The starting design is a 75-residue minibinder that rests its second and third helices, together with a short C-terminal tail, against phosphinothricin N-acetyltransferase. All structures and binding outcomes described here are computed, and none is measured.

Target sequence: MIRRVRPAEDAGAICEIYNHYITDTVVTFENEPLDAETMRRRIEAIASRFPYLVYEQEGQVWGYCYAATWRTRAAYAHTVETTVYLHKDRIGKGIGHQLYQELIKQLRNGDFHVAVASITLPNTHSVALHEKFGFRKVAHFSEVGNKFGKWLDVGFWELTF

Starting binder: GKEELAKALIAELEALLKEMKAAGKDMDKKGAVYREAGKVLKAFNKEESPKSPLGKQASKVMDEIIEAQAALLFN

Predicted structure:
Amino acid sequence: MIRRVRPAEDAGAICEIYNHYITDTVVTFENEPLDAETMRRRIEAIASRFPYLVYEQEGQVWGYCYAATWRTRAAYAHTVETTVYLHKDRIGKGIGHQLYQELIKQLRNGDFHVAVASITLPNTHSVALHEKFGFRKVAHFSEVGNKFGKWLDVGFWELTF
Amino acid sequence: GKEELAKALIAELEALLKEMKAAGKDMDKKGAVYREAGKVLKAFNKEESPKSPLGKQASKVMDEIIEAQAALLFN
Repeated sequence: MIRRVRPAEDAGAICEIYNHYITDTVVTFENEPLDAETMRRRIEAIASRFPYLVYEQEGQVWGYCYAATWRTRAAYAHTVETTVYLHKDRIGKGIGHQLYQELIKQLRNGDFHVAVASITLPNTHSVALHEKFGFRKVAHFSEVGNKFGKWLDVGFWELTF
Repeated sequence: GKEELAKALIAELEALLKEMKAAGKDMDKKGAVYREAGKVLKAFNKEESPKSPLGKQASKVMDEIIEAQAALLFN
């Protein structure tokens, strides 16, 4: 089931999910694993202003997604950046689609006009997920990141509500 | 020489690509393969420019490793 995040209860599980992507993938450009308290504070800050959803089954969080500030200058207030992460042991089960379906529904019903997703490339499955929801590629930045000695491109995908 | 070492390191990356593809749904194995590929690429970069023909070849193999790891993230 998909529900609103409970920061104190969910931070440990969300932190564990995210830290996998820090240590084992290029998907996030953070290099150091977080502790659960740092994650809890991030979740509280975001969830106070934006949708932050978890996929829970049998008492376990298996994925999460949220919208957050894309840029801080006031004229950007109606644009959000969206993010989705899945537990490594529940990939390929349609969870990402279900999370984004609910997130986008809530954003369309809110005071938002545009969603932006940044995607570290290559990642054809993330690209396919976003394009399935109507996102379209609008920017490609070459070699803007470096992780584990590899120069990495970042693409940006945009959905107008 | 340096060129032969660079080619050997690319061959190691290609072997790791095969391991990544063979790992299937074993995400812990995929993580270990990814971390080893990063070590090999760092060693390669000490011997060869990323912009050289061999450097572009190594980068392409690493892109395939990244894609093979990511293939299951959203399916």

On binder helix 2, D28 and R35 form salt bridges with target K88 and D24, respectively, while Y34 lies against target D24, T25, V26 and F148. On helix 3, D63 pairs with target K150, I66 touches target V26 and P122, and E67 and Q69 hydrogen-bond to target T124 and the D24 backbone, respectively. The binder's last residues reach target Y21, I91, G92 and S126. This design is the first parent, and any mutant that does better replaces it.

The first mutant combines L41K and L73I, and predicted binding is improved. Binder L41 touched target K150, whereas K41 lies against target G149 and hydrogen-bonds to its backbone. Binder I73 stays on target Y21 but trades I91 for V27, and backbone bonds to target H125 and G92 are lost. Lysine may suit an exposed loop backbone better than leucine does, though neither edit is tested alone. Both are carried forward.

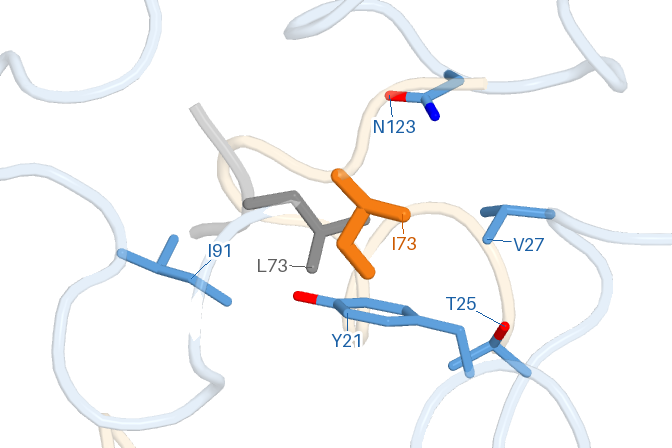
L73I near target Y21, V27 and I91, with the old side chain in gray, the new one in orange and target residues in blue. Only one of the repeated predictions is pictured each time, with dashes for its possible hydrogen bonds; a bond that most other predictions lack is treated as absent in the text.

Q69H, in helix 3, is predicted to be strongly damaging. Like glutamine, the histidine hydrogen-bonds to the backbone of target D24. It also touches target T25, and the binder's tail regains its bond to target G92. These contacts do not explain the drop, and the parent keeps Q69.

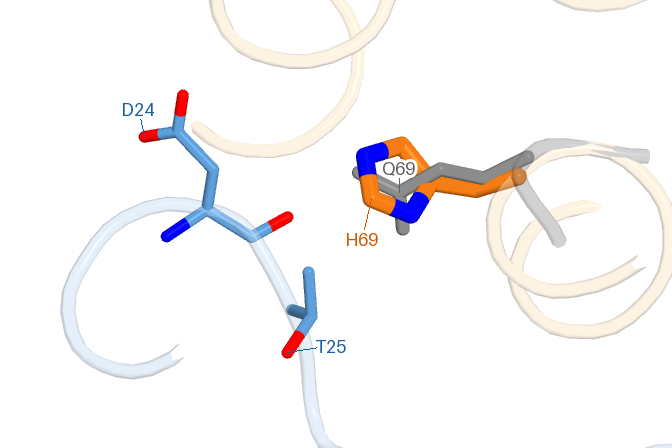
Q69H beside target D24 and T25.

With D63P, predicted binding is greatly reduced. In the parent, D63 sits against target P122 and forms a salt bridge with target K150; the mutant cannot be placed reliably. Proline removes the charge and lacks the amide hydrogen that a helix uses, so it probably both breaks the pairing and distorts helix 3.

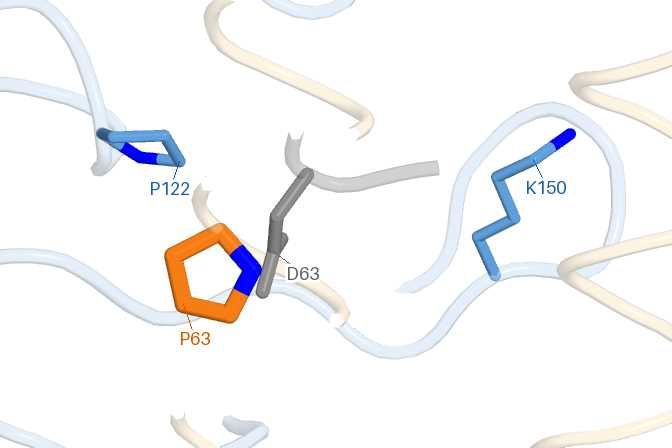
D63P with target P122 and K150.

The pair I73Q and N75Q is computed to be favorable. Binder Q73 keeps target Y21 and moves from V27 back to I91. In the tail, N75 had bonded to target Y85 and the V27 backbone, while Q75 makes backbone-to-backbone bonds with target G92 and K93 and touches H125. Helix 2 contacts shift too, with Y34 gaining a bond to the target T25 backbone. A better-seated tail may be the reason, but the edits share the credit. This mutant becomes the parent.

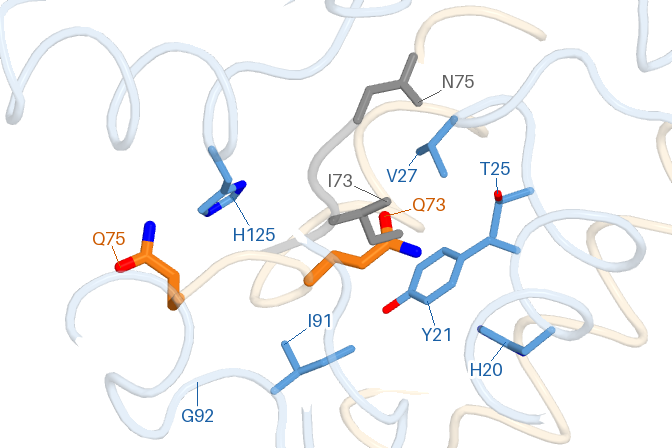
N75Q and I73Q among target Y21, I91, G92 and H125, with the old binder laid onto the new pose.

Together, G31R and Y34W are predicted to be highly damaging, and no dependable binding arrangement emerges. Binder G31 only grazes target D24, while Y34 is already fitted against target D24, T25, V26 and F148. Enlarging both positions, one helical turn apart, may crowd this patch.

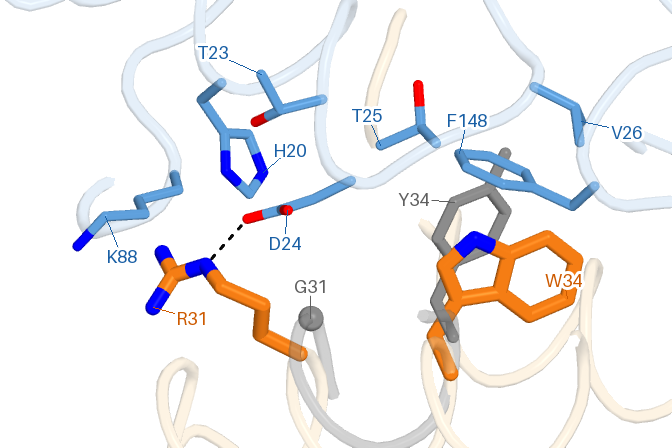
Y34W and G31R near target D24, T25, V26 and F148.

Combining I66Y with Q73E sharply reduces predicted binding. The parent's I66 nestles among target V26, P122, F148 and K150, and its Q73 meets target Y21 and I91. The mutant's placement is too uncertain to read. Tyrosine may be too bulky for the space isoleucine fills, although the new charge at 73 could also contribute.

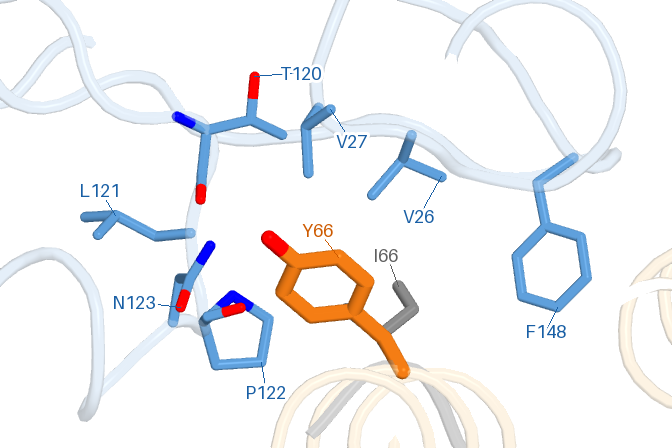
I66Y laid onto the parent's pose, near target V26, P122 and F148.

The mutant carrying E67K and Q75E is computed to be very unfavorable, again without a trustworthy pose. Binder E67 hydrogen-bonds to both the side chain and backbone of target T124, and Q75 holds the backbone of target G92 and K93. Lysine cannot replace a carboxylate as a hydrogen-bond acceptor, a plausible cause that cannot be separated from the tail edit.

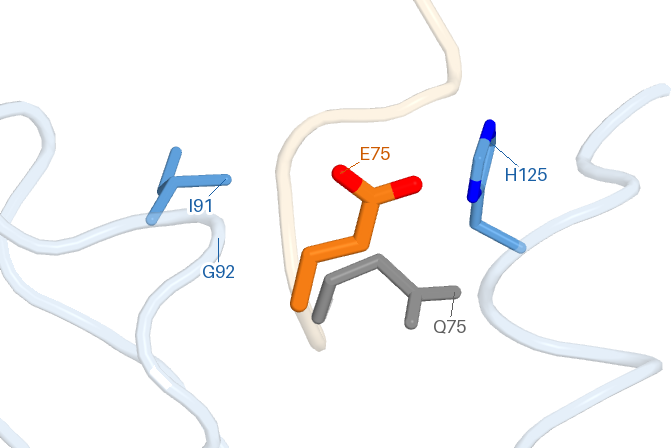
Q75E beside target I91, G92 and H125.

G31K with R35H is predicted to be severely damaging. In the parent, R35 forms a salt bridge with target D24, and G31 lies just within reach of the same residue. The new contacts cannot be assigned with confidence. Histidine is shorter and mostly neutral, so it likely gives up the bridge, and lysine at 31 does not appear to compensate.

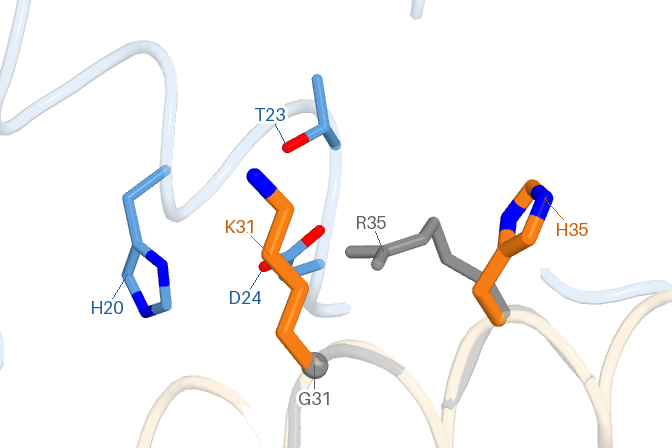
R35H and G31K laid onto the parent's pose, near target H20, T23 and D24.

With Y34M, predicted binding is greatly improved. Methionine keeps target D24 and F148 but gives up tyrosine's contacts with T25 and V26, including the backbone hydrogen bond. Target F148 also gains binder K42 as a neighbor while losing binder A37, M62 and I65. A slimmer, flexible side chain may let helix 2 settle with less strain, which suggests that fit can matter more than a long list of contacts. Y34M joins the parent.

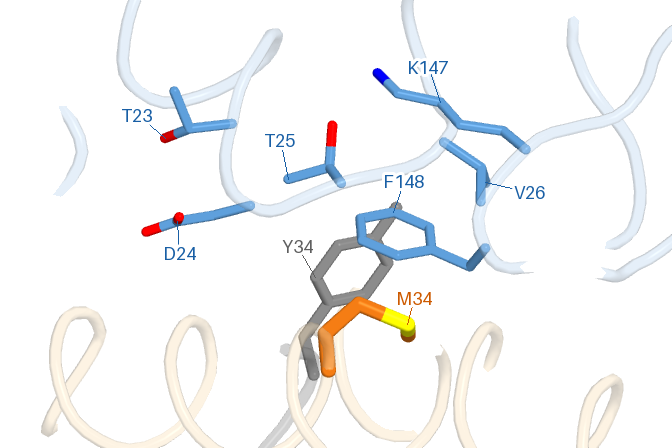
Y34M among target D24, T25, V26 and F148.

Pairing G38E with F74S is computed to be unfavorable. Binder E38 leans on target F148, which glycine scarcely reached, while binder K42 loses that contact. In the tail, F74 was lodged against target L86, S126 and L129, but serine only brushes V27 and S126. Losing the ring's hydrophobic burial is a likely cost, though G38E may share the blame.

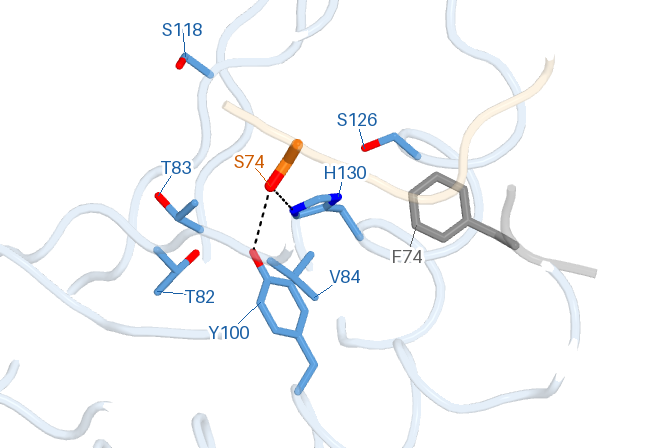
F74S near target V84, S126 and H130, with the old binder laid onto the new pose.

M62W and A71T together reduce predicted binding. On helix 3, tryptophan extends methionine's contact with target K150 to V26 and F148. However, T71 loses the backbone bond that alanine made to target H125, and binder K41 no longer rests against target G149. Any benefit from the larger ring seems insufficient to cover these losses.

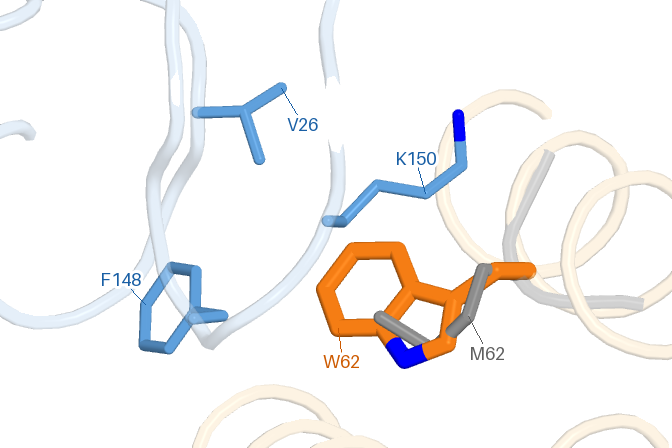
M62W with target V26, F148 and K150.

The combination of M34Y and Q69R is predicted to be heavily damaging and yields no reliable pose. It undoes the methionine that sits on target D24 and F148, and replaces the glutamine that bonds to the target D24 backbone and touches T25. Earlier single edits favored both M34 and Q69, so either change could contribute.

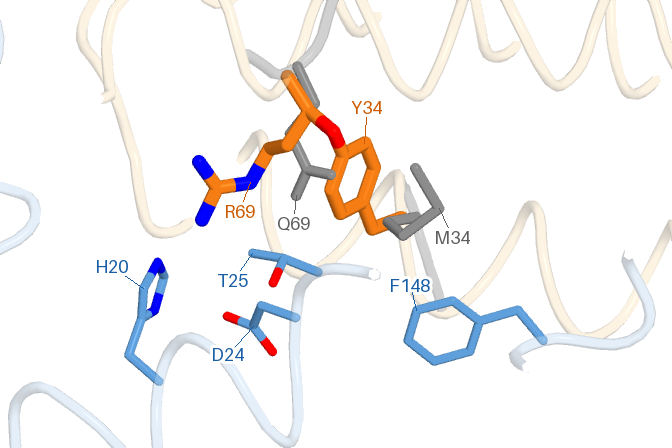
M34Y and Q69R near target D24, T25 and F148.

For M27I with N45P, predicted binding is reduced. Isoleucine touches target K88 as methionine did, but proline loses asparagine's hydrogen bond to the target G149 backbone. That loss, perhaps with some distortion of helix 2, is the likelier explanation, although the pair does not isolate it.

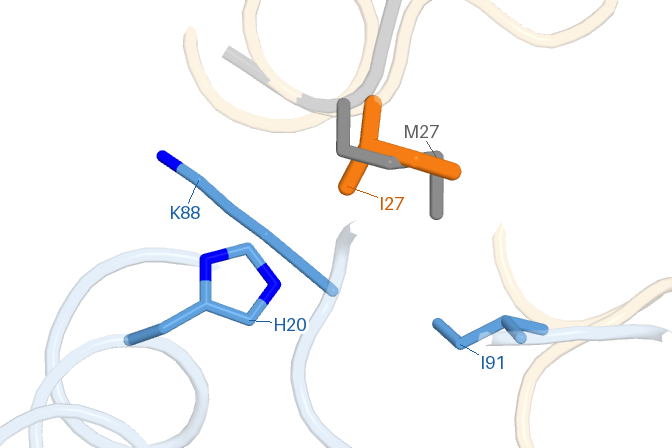
M27I near target H20, K88 and I91.

I66N is computed to be strongly unfavorable. Isoleucine spans target V26, P122 and K150, whereas asparagine retains only V26. New backbone bonds from binder L72 and Q75 to target G92 and G94 do not rescue the mutant. A small polar amide is probably a poor match for this largely nonpolar patch.

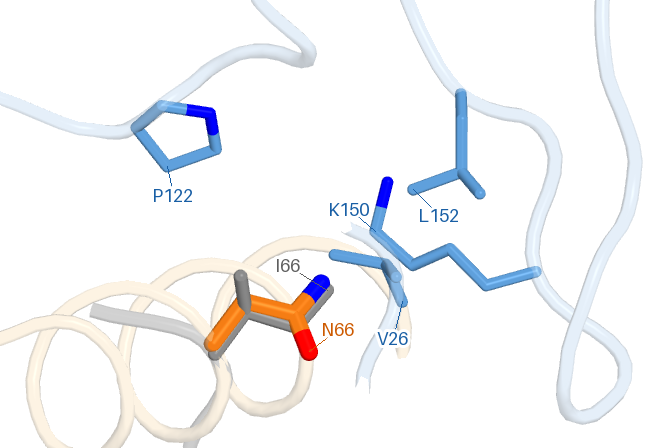
I66N among target V26, P122, K150 and L152.

On its own, G31K is predicted to be very damaging. The lysine forms a salt bridge with target D24, which glycine hardly contacted, but the bridges from binder R35 to target D24 and from binder D28 to target K88 both disappear. The added charge seems to compete with an existing network, so a new contact has to be weighed against those it displaces.

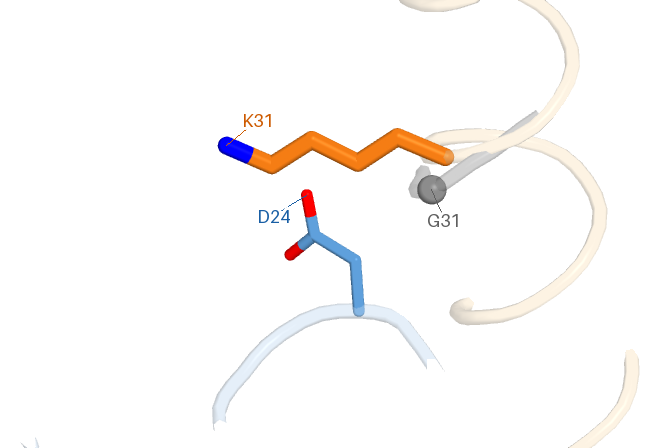
G31K beside target D24.

Q73Y is predicted to be tolerated, with binding essentially unchanged. Glutamine touches target I91 in this parent; tyrosine also reaches target H20, Y21 and T25 and hydrogen-bonds to H20. The contacts do not reveal why the wider footprint brings no gain, and the parent keeps Q73.

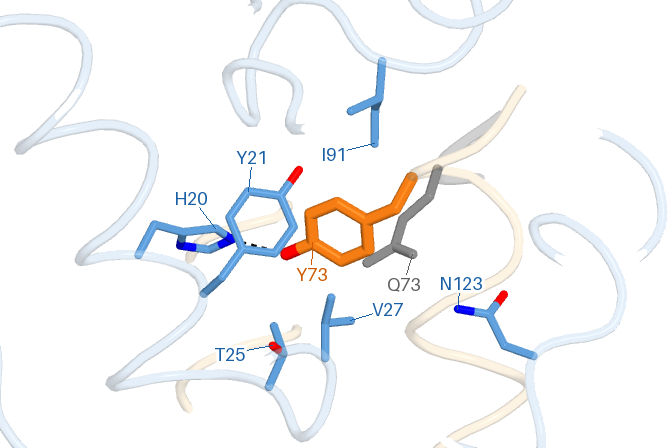
Q73Y among target H20, Y21, T25 and I91.

G31H combined with R35N is computed to be unfavorable. Unlike glycine, H31 hydrogen-bonds to target D24 and touches target K88, while N35 replaces arginine's salt bridge to D24 with a hydrogen bond. Neutral partners may not make up for a charged pair at this acidic residue.

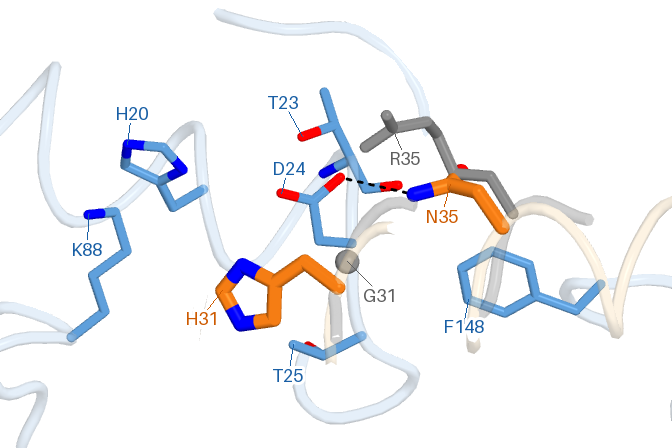
R35N and G31H near target D24, T25 and K88.

The best design is therefore the parent established by Y34M. It differs from the start by Y34M, L41K, L73Q and N75Q, its predicted binding is much improved, and its interface is modelled with confidence.

Final binder: GKEELAKALIAELEALLKEMKAAGKDMDKKGAVMREAGKVKKAFNKEESPKSPLGKQASKVMDEIIEAQAALQFQ

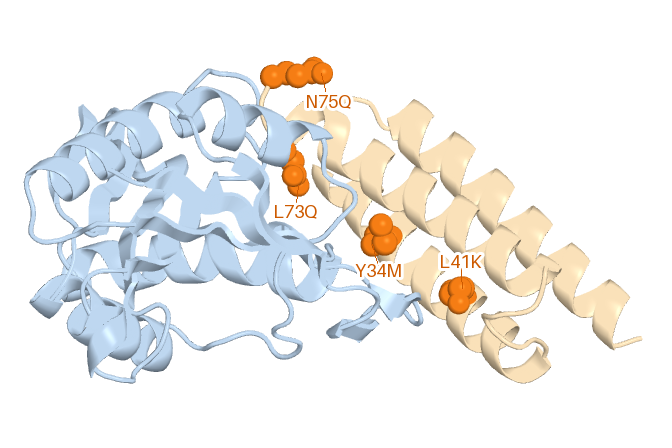
The whole final complex, with the target in pale blue, the binder in pale orange and side chains that differ from the start as orange spheres.

Against this target, the predictions favor moderately sized hydrophobic side chains surrounded by well-placed polar ones. Single edits give the clearest evidence: flexible methionine at binder 34 against target D24 and F148, isoleucine at 66 against target V26 and P122, glutamine over histidine at 69 by the target D24 backbone, and aspartate over proline at 63 opposite target K150. Glycine at binder 31 preserves the salt bridges from D28 and R35 to target K88 and D24.

Paired edits suggest, less firmly, keeping arginine at binder 35, a hydrogen-bond acceptor at 67 for target T124, and a large hydrophobic ring at 74 for target L86 and L129. They also favor lysine at 41 and asparagine at 45 along the target G149 backbone, and a tail whose backbone meets target G92 and K93. Binder position 73 is more permissive, accepting glutamine or tyrosine about equally. The predictions discourage proline in the contacting helices, bulky aromatics at 34, a polar residue at 66, and new charges that disturb salt bridges already in place.